# Fitting a nanobody to a DUF402 surface

How can a binder cover exposed hydrophobic side chains without stranding the polar groups among them? This site on a DUF402 domain-containing protein from Eubacteriales poses that problem: leucines and aromatic rings lie beside amides and charges, which lose their water when buried.

Nothing here is measured in an experiment; structures and binding effects alike are computational predictions.

Target: MISMSSNGNIKLWTAQSKIVVDTIESKGIYHVKREFILNKYREISKLFLEPYDWFVGRASKIITPPPGAEYAIWMYANPGMISNYGPGDYIIEAEVPRDNVLMLDEGKWLRILNLSYIPLDSKDEERFKNSIREYGLTHDSQAYTSNFYPALKREITRSWDRLFDDSIKLSEFRMGALWELKREWIKEISEPK

Starting nanobody: QVQLVESGGGLVQAGGSLRLSCAASGRTISDYTVGWFRQAPGKEREIVGAIRISSDETYYADSVRGRVTISRDYAQNTVYLQMNSLKPEDTAVYYCAAAPPFIPLSDPDSRLYNYWGQGTQVTVSS

Numbering runs sequentially along each chain, without an antibody scheme. Residues belong to the binder unless marked as the target's. Each mutant is compared with the parent sequence, the best design so far.

## The CDR3 tip

Problem: Would ordering p.Tyr32Arg/p.Phe102Gly/p.Asp107Glu/p.Tyr115Ser give me a better binder?

Solution: No, a far worse one is predicted, with no reliable placement. Glycine removes the CDR3 ring lying against target Leu47, Phe48, Asn114 and Leu115, while both lost tyrosines graze target Leu110. Stripping hydrophobic surface is a plausible cause, though no edit is isolated.

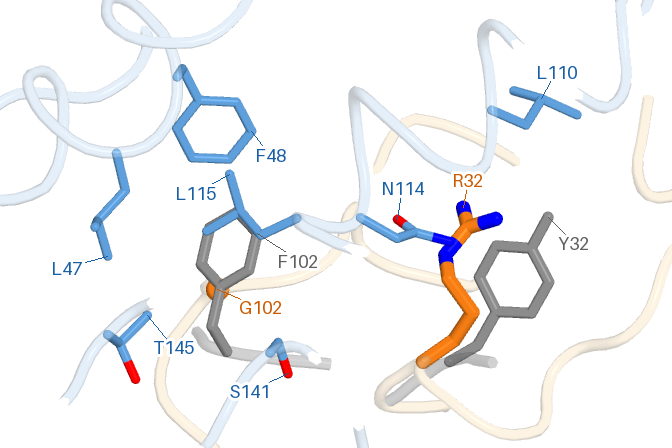
Edits p.Phe102Gly/p.Tyr32Arg overlaid on the parent pose near target Leu47, Phe48 and Leu110, with old side chains gray, new ones orange and target residues blue. These views use one predicted model apiece and draw its polar contacts as dashes; the text follows the consensus of the predictions, so the two can differ.

Problem: Rate p.Ile53Val/p.Pro101Ala/p.Phe102Trp as a modification to binding.

Solution: Beneficial, by prediction. Trp102 keeps phenylalanine's contacts, reaches target Ser141 and hydrogen-bonds to the backbone of target Leu113, using an NH that phenylalanine lacks. Ala101, freed of proline's ring, makes a backbone hydrogen bond to target Asn114. CDR2 position 53 has no steady contact either way. All three edits enter the parent sequence, sharing the credit.

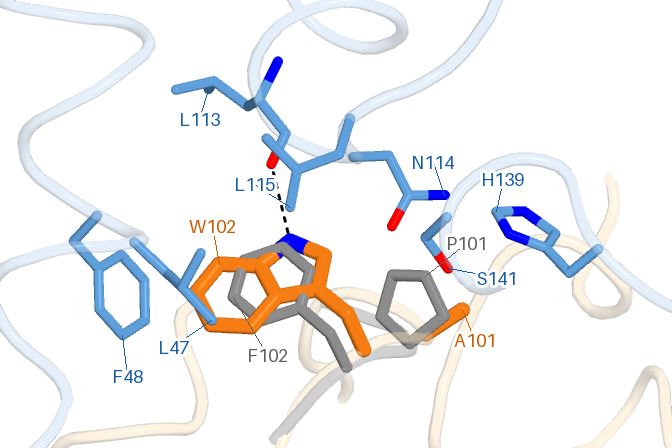
Edits p.Phe102Trp/p.Pro101Ala beside target Phe48, Leu113, Asn114 and Ser141.

Problem: Would you expect p.Tyr32Phe/p.Pro100Leu/p.Ile103Leu/p.Asp109Ser to loosen the hold?

Solution: No, the modelled hold tightens. Glancing contacts become real packing: CDR1 Phe32 against target Leu110, Leu100 against target Phe48, Leu113 and Asn114, and Leu103 against target Phe48. Position 109 makes no steady contact. Fuller hydrophobic coverage probably helps, and all four edits are carried forward.

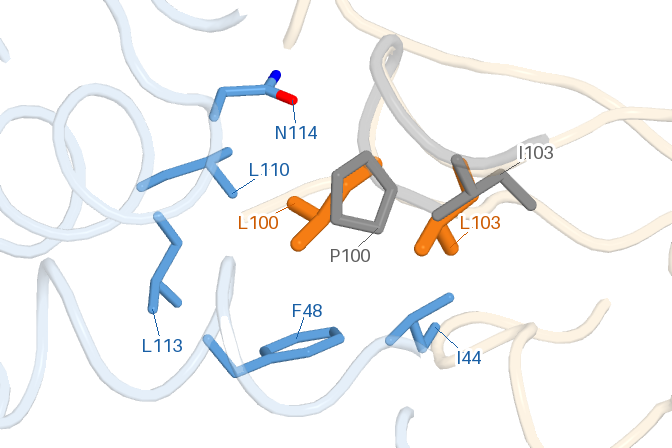
Edits p.Pro100Leu/p.Ile103Leu beside target Phe48, Leu113 and Asn114.

## The CDR3 flanks and neighbouring loops

Problem: Would ordering p.Arg111Gly improve on the parent sequence?

Solution: No, predicted binding is far worse, and no dependable pose remains. CDR3 Arg111 hydrogen-bonds to the backbone of target Lys40. This lone edit suggests that the long hydrogen-bond donor anchors the loop, although glycine's flexibility may also hurt.

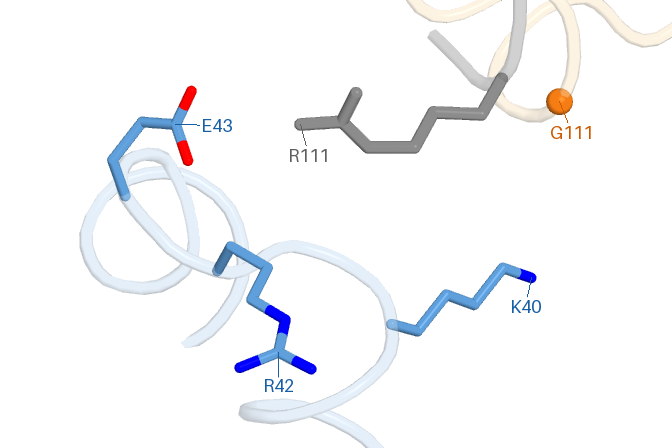
Edit p.Arg111Gly near target Lys40, Arg42 and Glu43.

Problem: Rate p.Ile29Val/p.Ser54Leu/p.Trp102Ile/p.Arg111Ser for binding.

Solution: Very harmful, most likely; the model cannot settle on a complex. The mutant gives up the indole, CDR2 Ser54 against target Thr138 and His139, and the arginine. Serine is probably too short to replace that last contact. Ile29 has no steady partner to lose.

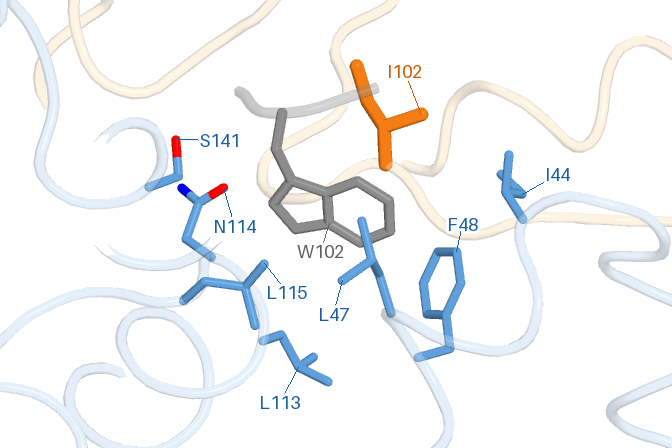
Edit p.Trp102Ile overlaid on the parent pose near target Leu47, Phe48 and Leu113.

Problem: Would you expect p.Thr33Ile/p.Val53Ile/p.Leu103Ile to loosen the hold?

Solution: No, the computed hold is about unchanged. Isoleucine at 103 packs against target Phe48 as leucine does, and positions 33 and 53 stay clear of the target. The parent sequence stands.

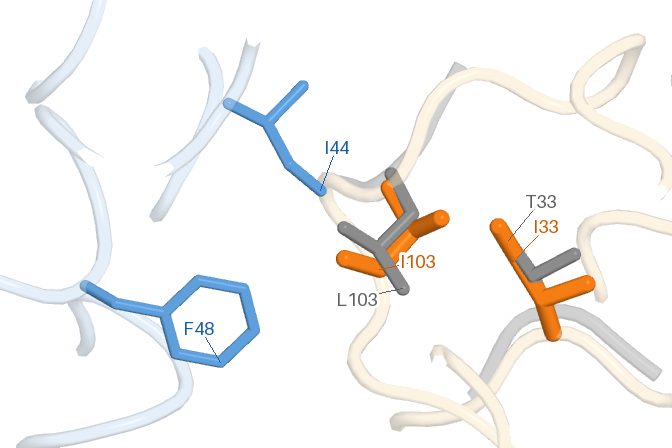
Edits p.Leu103Ile/p.Thr33Ile, with target Ile44 and Phe48.

Problem: Would ordering p.Arg27Leu/p.Trp102Ala/p.Asn114Arg give me a better binder?

Solution: No, a roughly equivalent one is predicted, and it is not kept. CDR1 position 27 leaves target Leu110 and no longer sets a positive charge near target Arg111. Ala102 still touches target Asn114 and Leu115 but loses target Leu47 and Phe48. In a shifted pose, the new Arg114 packs against target Leu110 and makes a backbone hydrogen bond to target Ser83, perhaps compensating. Tryptophan is therefore not indispensable in every setting.

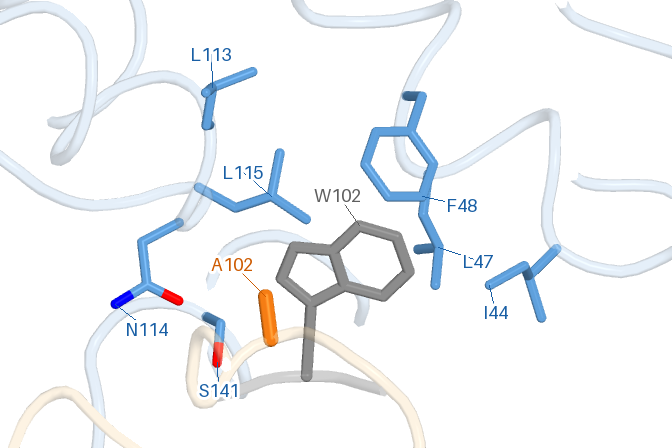
Edit p.Trp102Ala beside target Leu47, Phe48, Asn114 and Leu115.

Problem: Rate p.Arg27Ser/p.Ser54Arg/p.Ser55Phe for binding.

Solution: Strongly harmful in the prediction, which finds no trustworthy pose. Two small CDR2 serines near target Thr138 become bulky and may crowd that loop. Arg27 also disappears, so the cause remains uncertain.

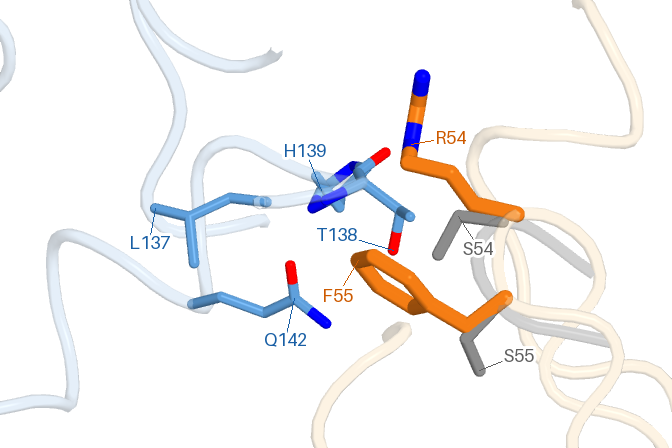
Edits p.Ser54Arg/p.Ser55Phe overlaid on the parent pose near target Thr138 and His139.

Problem: Would you expect p.Ser30Arg/p.Pro104Leu/p.Leu112Lys to loosen the hold?

Solution: Yes, greatly: the predicted complex becomes unreliable. In the parent sequence, Pro104 and Leu112 cover target Ile44, Leu112 also meets target Tyr41, and Ser30 brushes target His139. Putting a charge on the hydrophobic patch and removing proline's rigidity could both be costly.

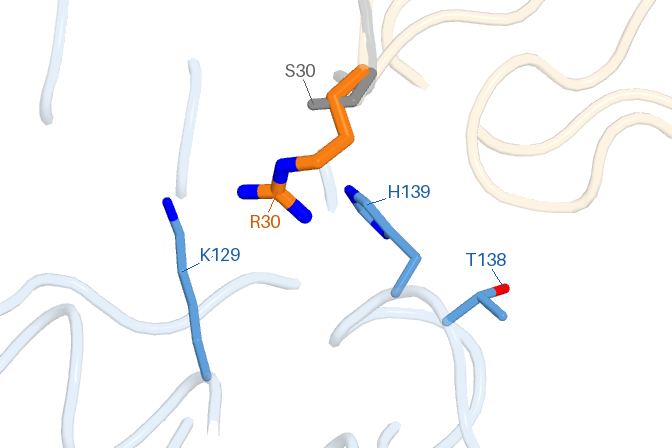
Edit p.Ser30Arg overlaid on the parent pose near target Lys129, Thr138 and His139.

Problem: Would ordering p.Trp102Tyr/p.Arg111Asn/p.Leu112Pro give me a better binder?

Solution: No, the model expects a far worse one and cannot place it with confidence. Tyrosine keeps position 102 aromatic, but asparagine lacks arginine's reach toward target Lys40, and proline may distort the segment facing target Tyr41 and Ile44.

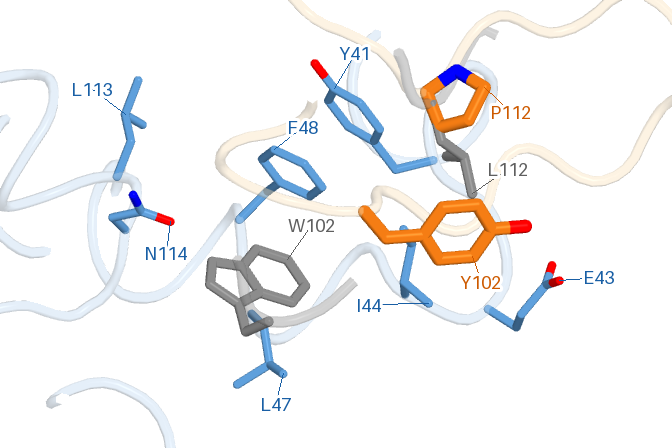
Edits p.Trp102Tyr/p.Leu112Pro overlaid on the parent pose near target Tyr41, Ile44 and Phe48.

## Around target Leu110 and His139

Problem: Rate p.Arg27Gly/p.Phe32Tyr/p.Ser54Gly/p.Ser55Ala for binding.

Solution: Harmful, most likely. The glycines surrender contact with target Leu110 at position 27 and with target Thr138 and His139 at 54. Tyr32 still packs against target Leu110 and Ala55 now rests on target Thr138, but these apparently do not make up the loss.

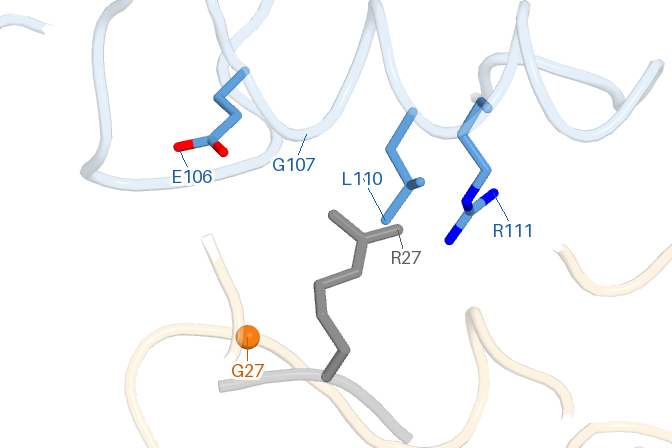
Edit p.Arg27Gly near target Gly107, Leu110 and Arg111.

Problem: Would you expect p.Ser30Asp/p.Ser54Thr/p.Leu100Arg/p.Asp107Glu to loosen the hold?

Solution: Yes, the modelled hold is far looser. The pose shifts, and Arg100 trades leucine's packing on target Phe48 and Leu113 for a salt bridge with target Glu106 and a hydrogen bond to target Tyr76. Thr54 hydrogen-bonds to target His139, while positions 30 and 107 contribute little contact. The new polar bonds seem poor payment for lost hydrophobic packing.

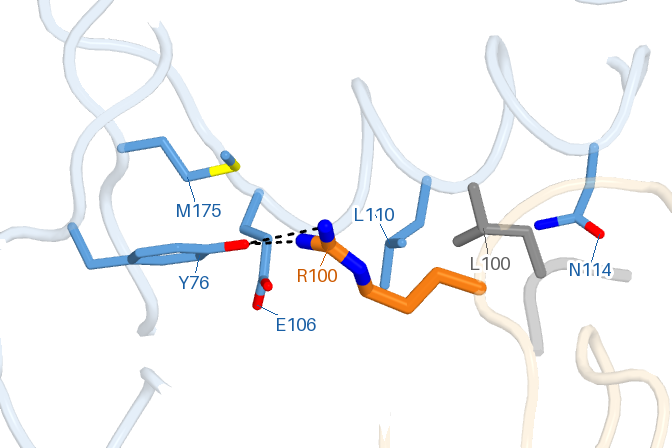
Edit p.Leu100Arg near target Tyr76, Glu106 and Leu110, with the old binder laid onto the new pose.

Problem: Would ordering p.Ser54Leu/p.Trp102Arg/p.Leu103Gly/p.Leu112Pro give me a better binder?

Solution: No, a far worse one is predicted, in a different pose. Arg102 forms a salt bridge with target Glu106, and both it and Gly103 abandon target Phe48. Leu54 moves to target Asn114, and Pro112 keeps target Tyr41 but loses target Ile44. Again, a salt bridge appears not to replace hydrophobic coverage.

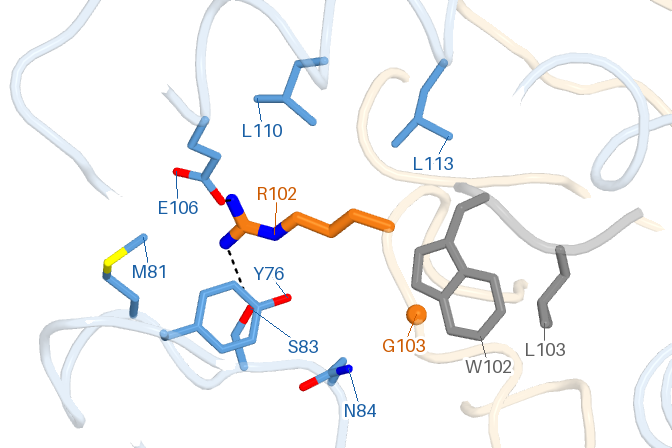
Edits p.Trp102Arg/p.Leu103Gly near target Ser83, Glu106 and Leu110, with the old binder laid onto the new pose.

## Across CDR3 and CDR1

Problem: Rate p.Leu100Pro/p.Ala101Val/p.Trp102Phe/p.Arg111Leu for binding.

Solution: Very harmful, most likely, with no credible docking. Pro100 and Phe102 both occur in the starting design, which does dock. Suspicion thus falls on Val101, adding bulk near target His139, and especially on Leu111, whose side chain cannot hydrogen-bond to target Lys40.

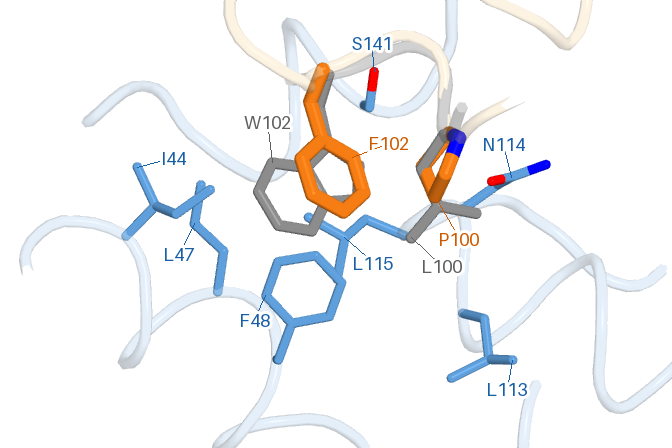
Edits p.Trp102Phe/p.Leu100Pro near target Phe48, Leu113 and Asn114.

Problem: Would you expect p.Ser55Pro/p.Arg111Thr/p.Leu112Phe to loosen the hold?

Solution: Yes, severely by prediction, leaving the pose unresolved. Proline constrains CDR2 beside target Thr138, and phenylalanine adds bulk against target Tyr41 and Ile44. Losing Arg111 may be enough, however, since every mutant lacking it so far behaves this way.

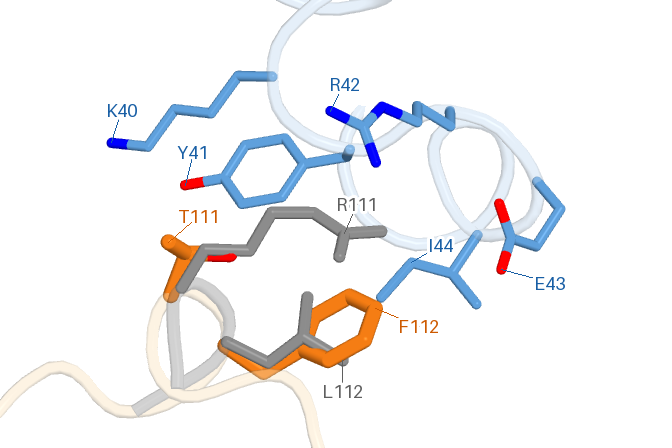
Edits p.Arg111Thr/p.Leu112Phe overlaid on the parent pose near target Lys40, Tyr41 and Ile44.

Problem: Would ordering p.Ser30Lys/p.Phe32Arg/p.Trp102Met give me a better binder?

Solution: No, computed binding is far worse. Met102 retains target Leu47, Phe48 and Asn114 but loses target Leu115, Ser141 and the hydrogen bond to target Leu113. Arg32 only skims target Leu110, and Lys30 finds no partner. Because alanine at 102 is tolerated in another combination, the added CDR1 charges may share the blame.

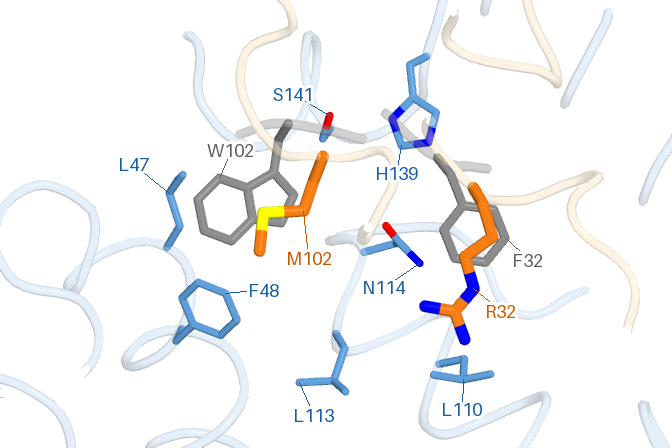
Edits p.Trp102Met/p.Phe32Arg near target Phe48, Leu110 and Leu113.

Problem: Rate p.Thr33Ile alone for binding.

Solution: Beneficial, by prediction, and it enters the parent sequence. Neither side chain at this CDR1 position steadily touches the target, although framework Trp116 gains a backbone hydrogen bond to target Ser83. Contacts do not really explain the gain. Isoleucine might support the loops from within, an effect perhaps masked by its companion edits in the earlier, neutral mutant.

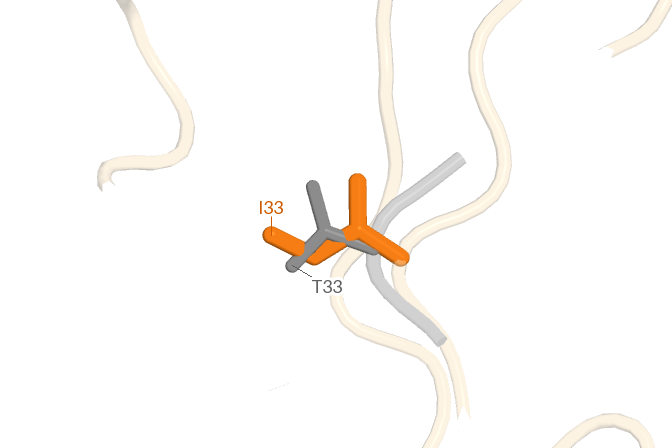
Edit p.Thr33Ile, with no target residue close enough to be drawn.

## The whole interface

The best design carries p.Tyr32Phe/p.Thr33Ile/p.Ile53Val/p.Pro100Leu/p.Pro101Ala/p.Phe102Trp/p.Ile103Leu/p.Asp109Ser. It is predicted to bind far better than the start, with a confidently modelled interface.

Final nanobody: QVQLVESGGGLVQAGGSLRLSCAASGRTISDFIVGWFRQAPGKEREIVGAIRVSSDETYYADSVRGRVTISRDYAQNTVYLQMNSLKPEDTAVYYCAAALAWLPLSDPSSRLYNYWGQGTQVTVSS

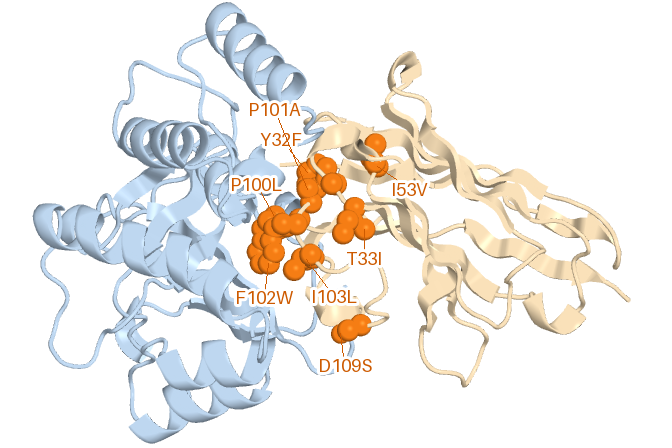
The final complex, with the target pale blue, the binder pale orange and side chains that differ from the start as orange spheres.

The predictions favor a hydrophobic CDR3 tip around target Phe48: leucine at 100, tryptophan at 102 and leucine or isoleucine at 103. Alanine at 101 leaves the backbone free to bond with target Asn114. On the flank, they favor Arg111 reaching the backbone of target Lys40, with Pro104 and Leu112 covering target Ile44. Elsewhere they favor phenylalanine at 32 against target Leu110, small residues at 54 and 55 beside target Thr138, and isoleucine at 33, away from the interface.

They disfavor replacing Arg111, putting charges at 32, 100, 102 or 112, and enlarging the CDR2 serines. Only p.Arg111Gly and p.Thr33Ile are tested alone, so the other preferences are inferences from combined edits.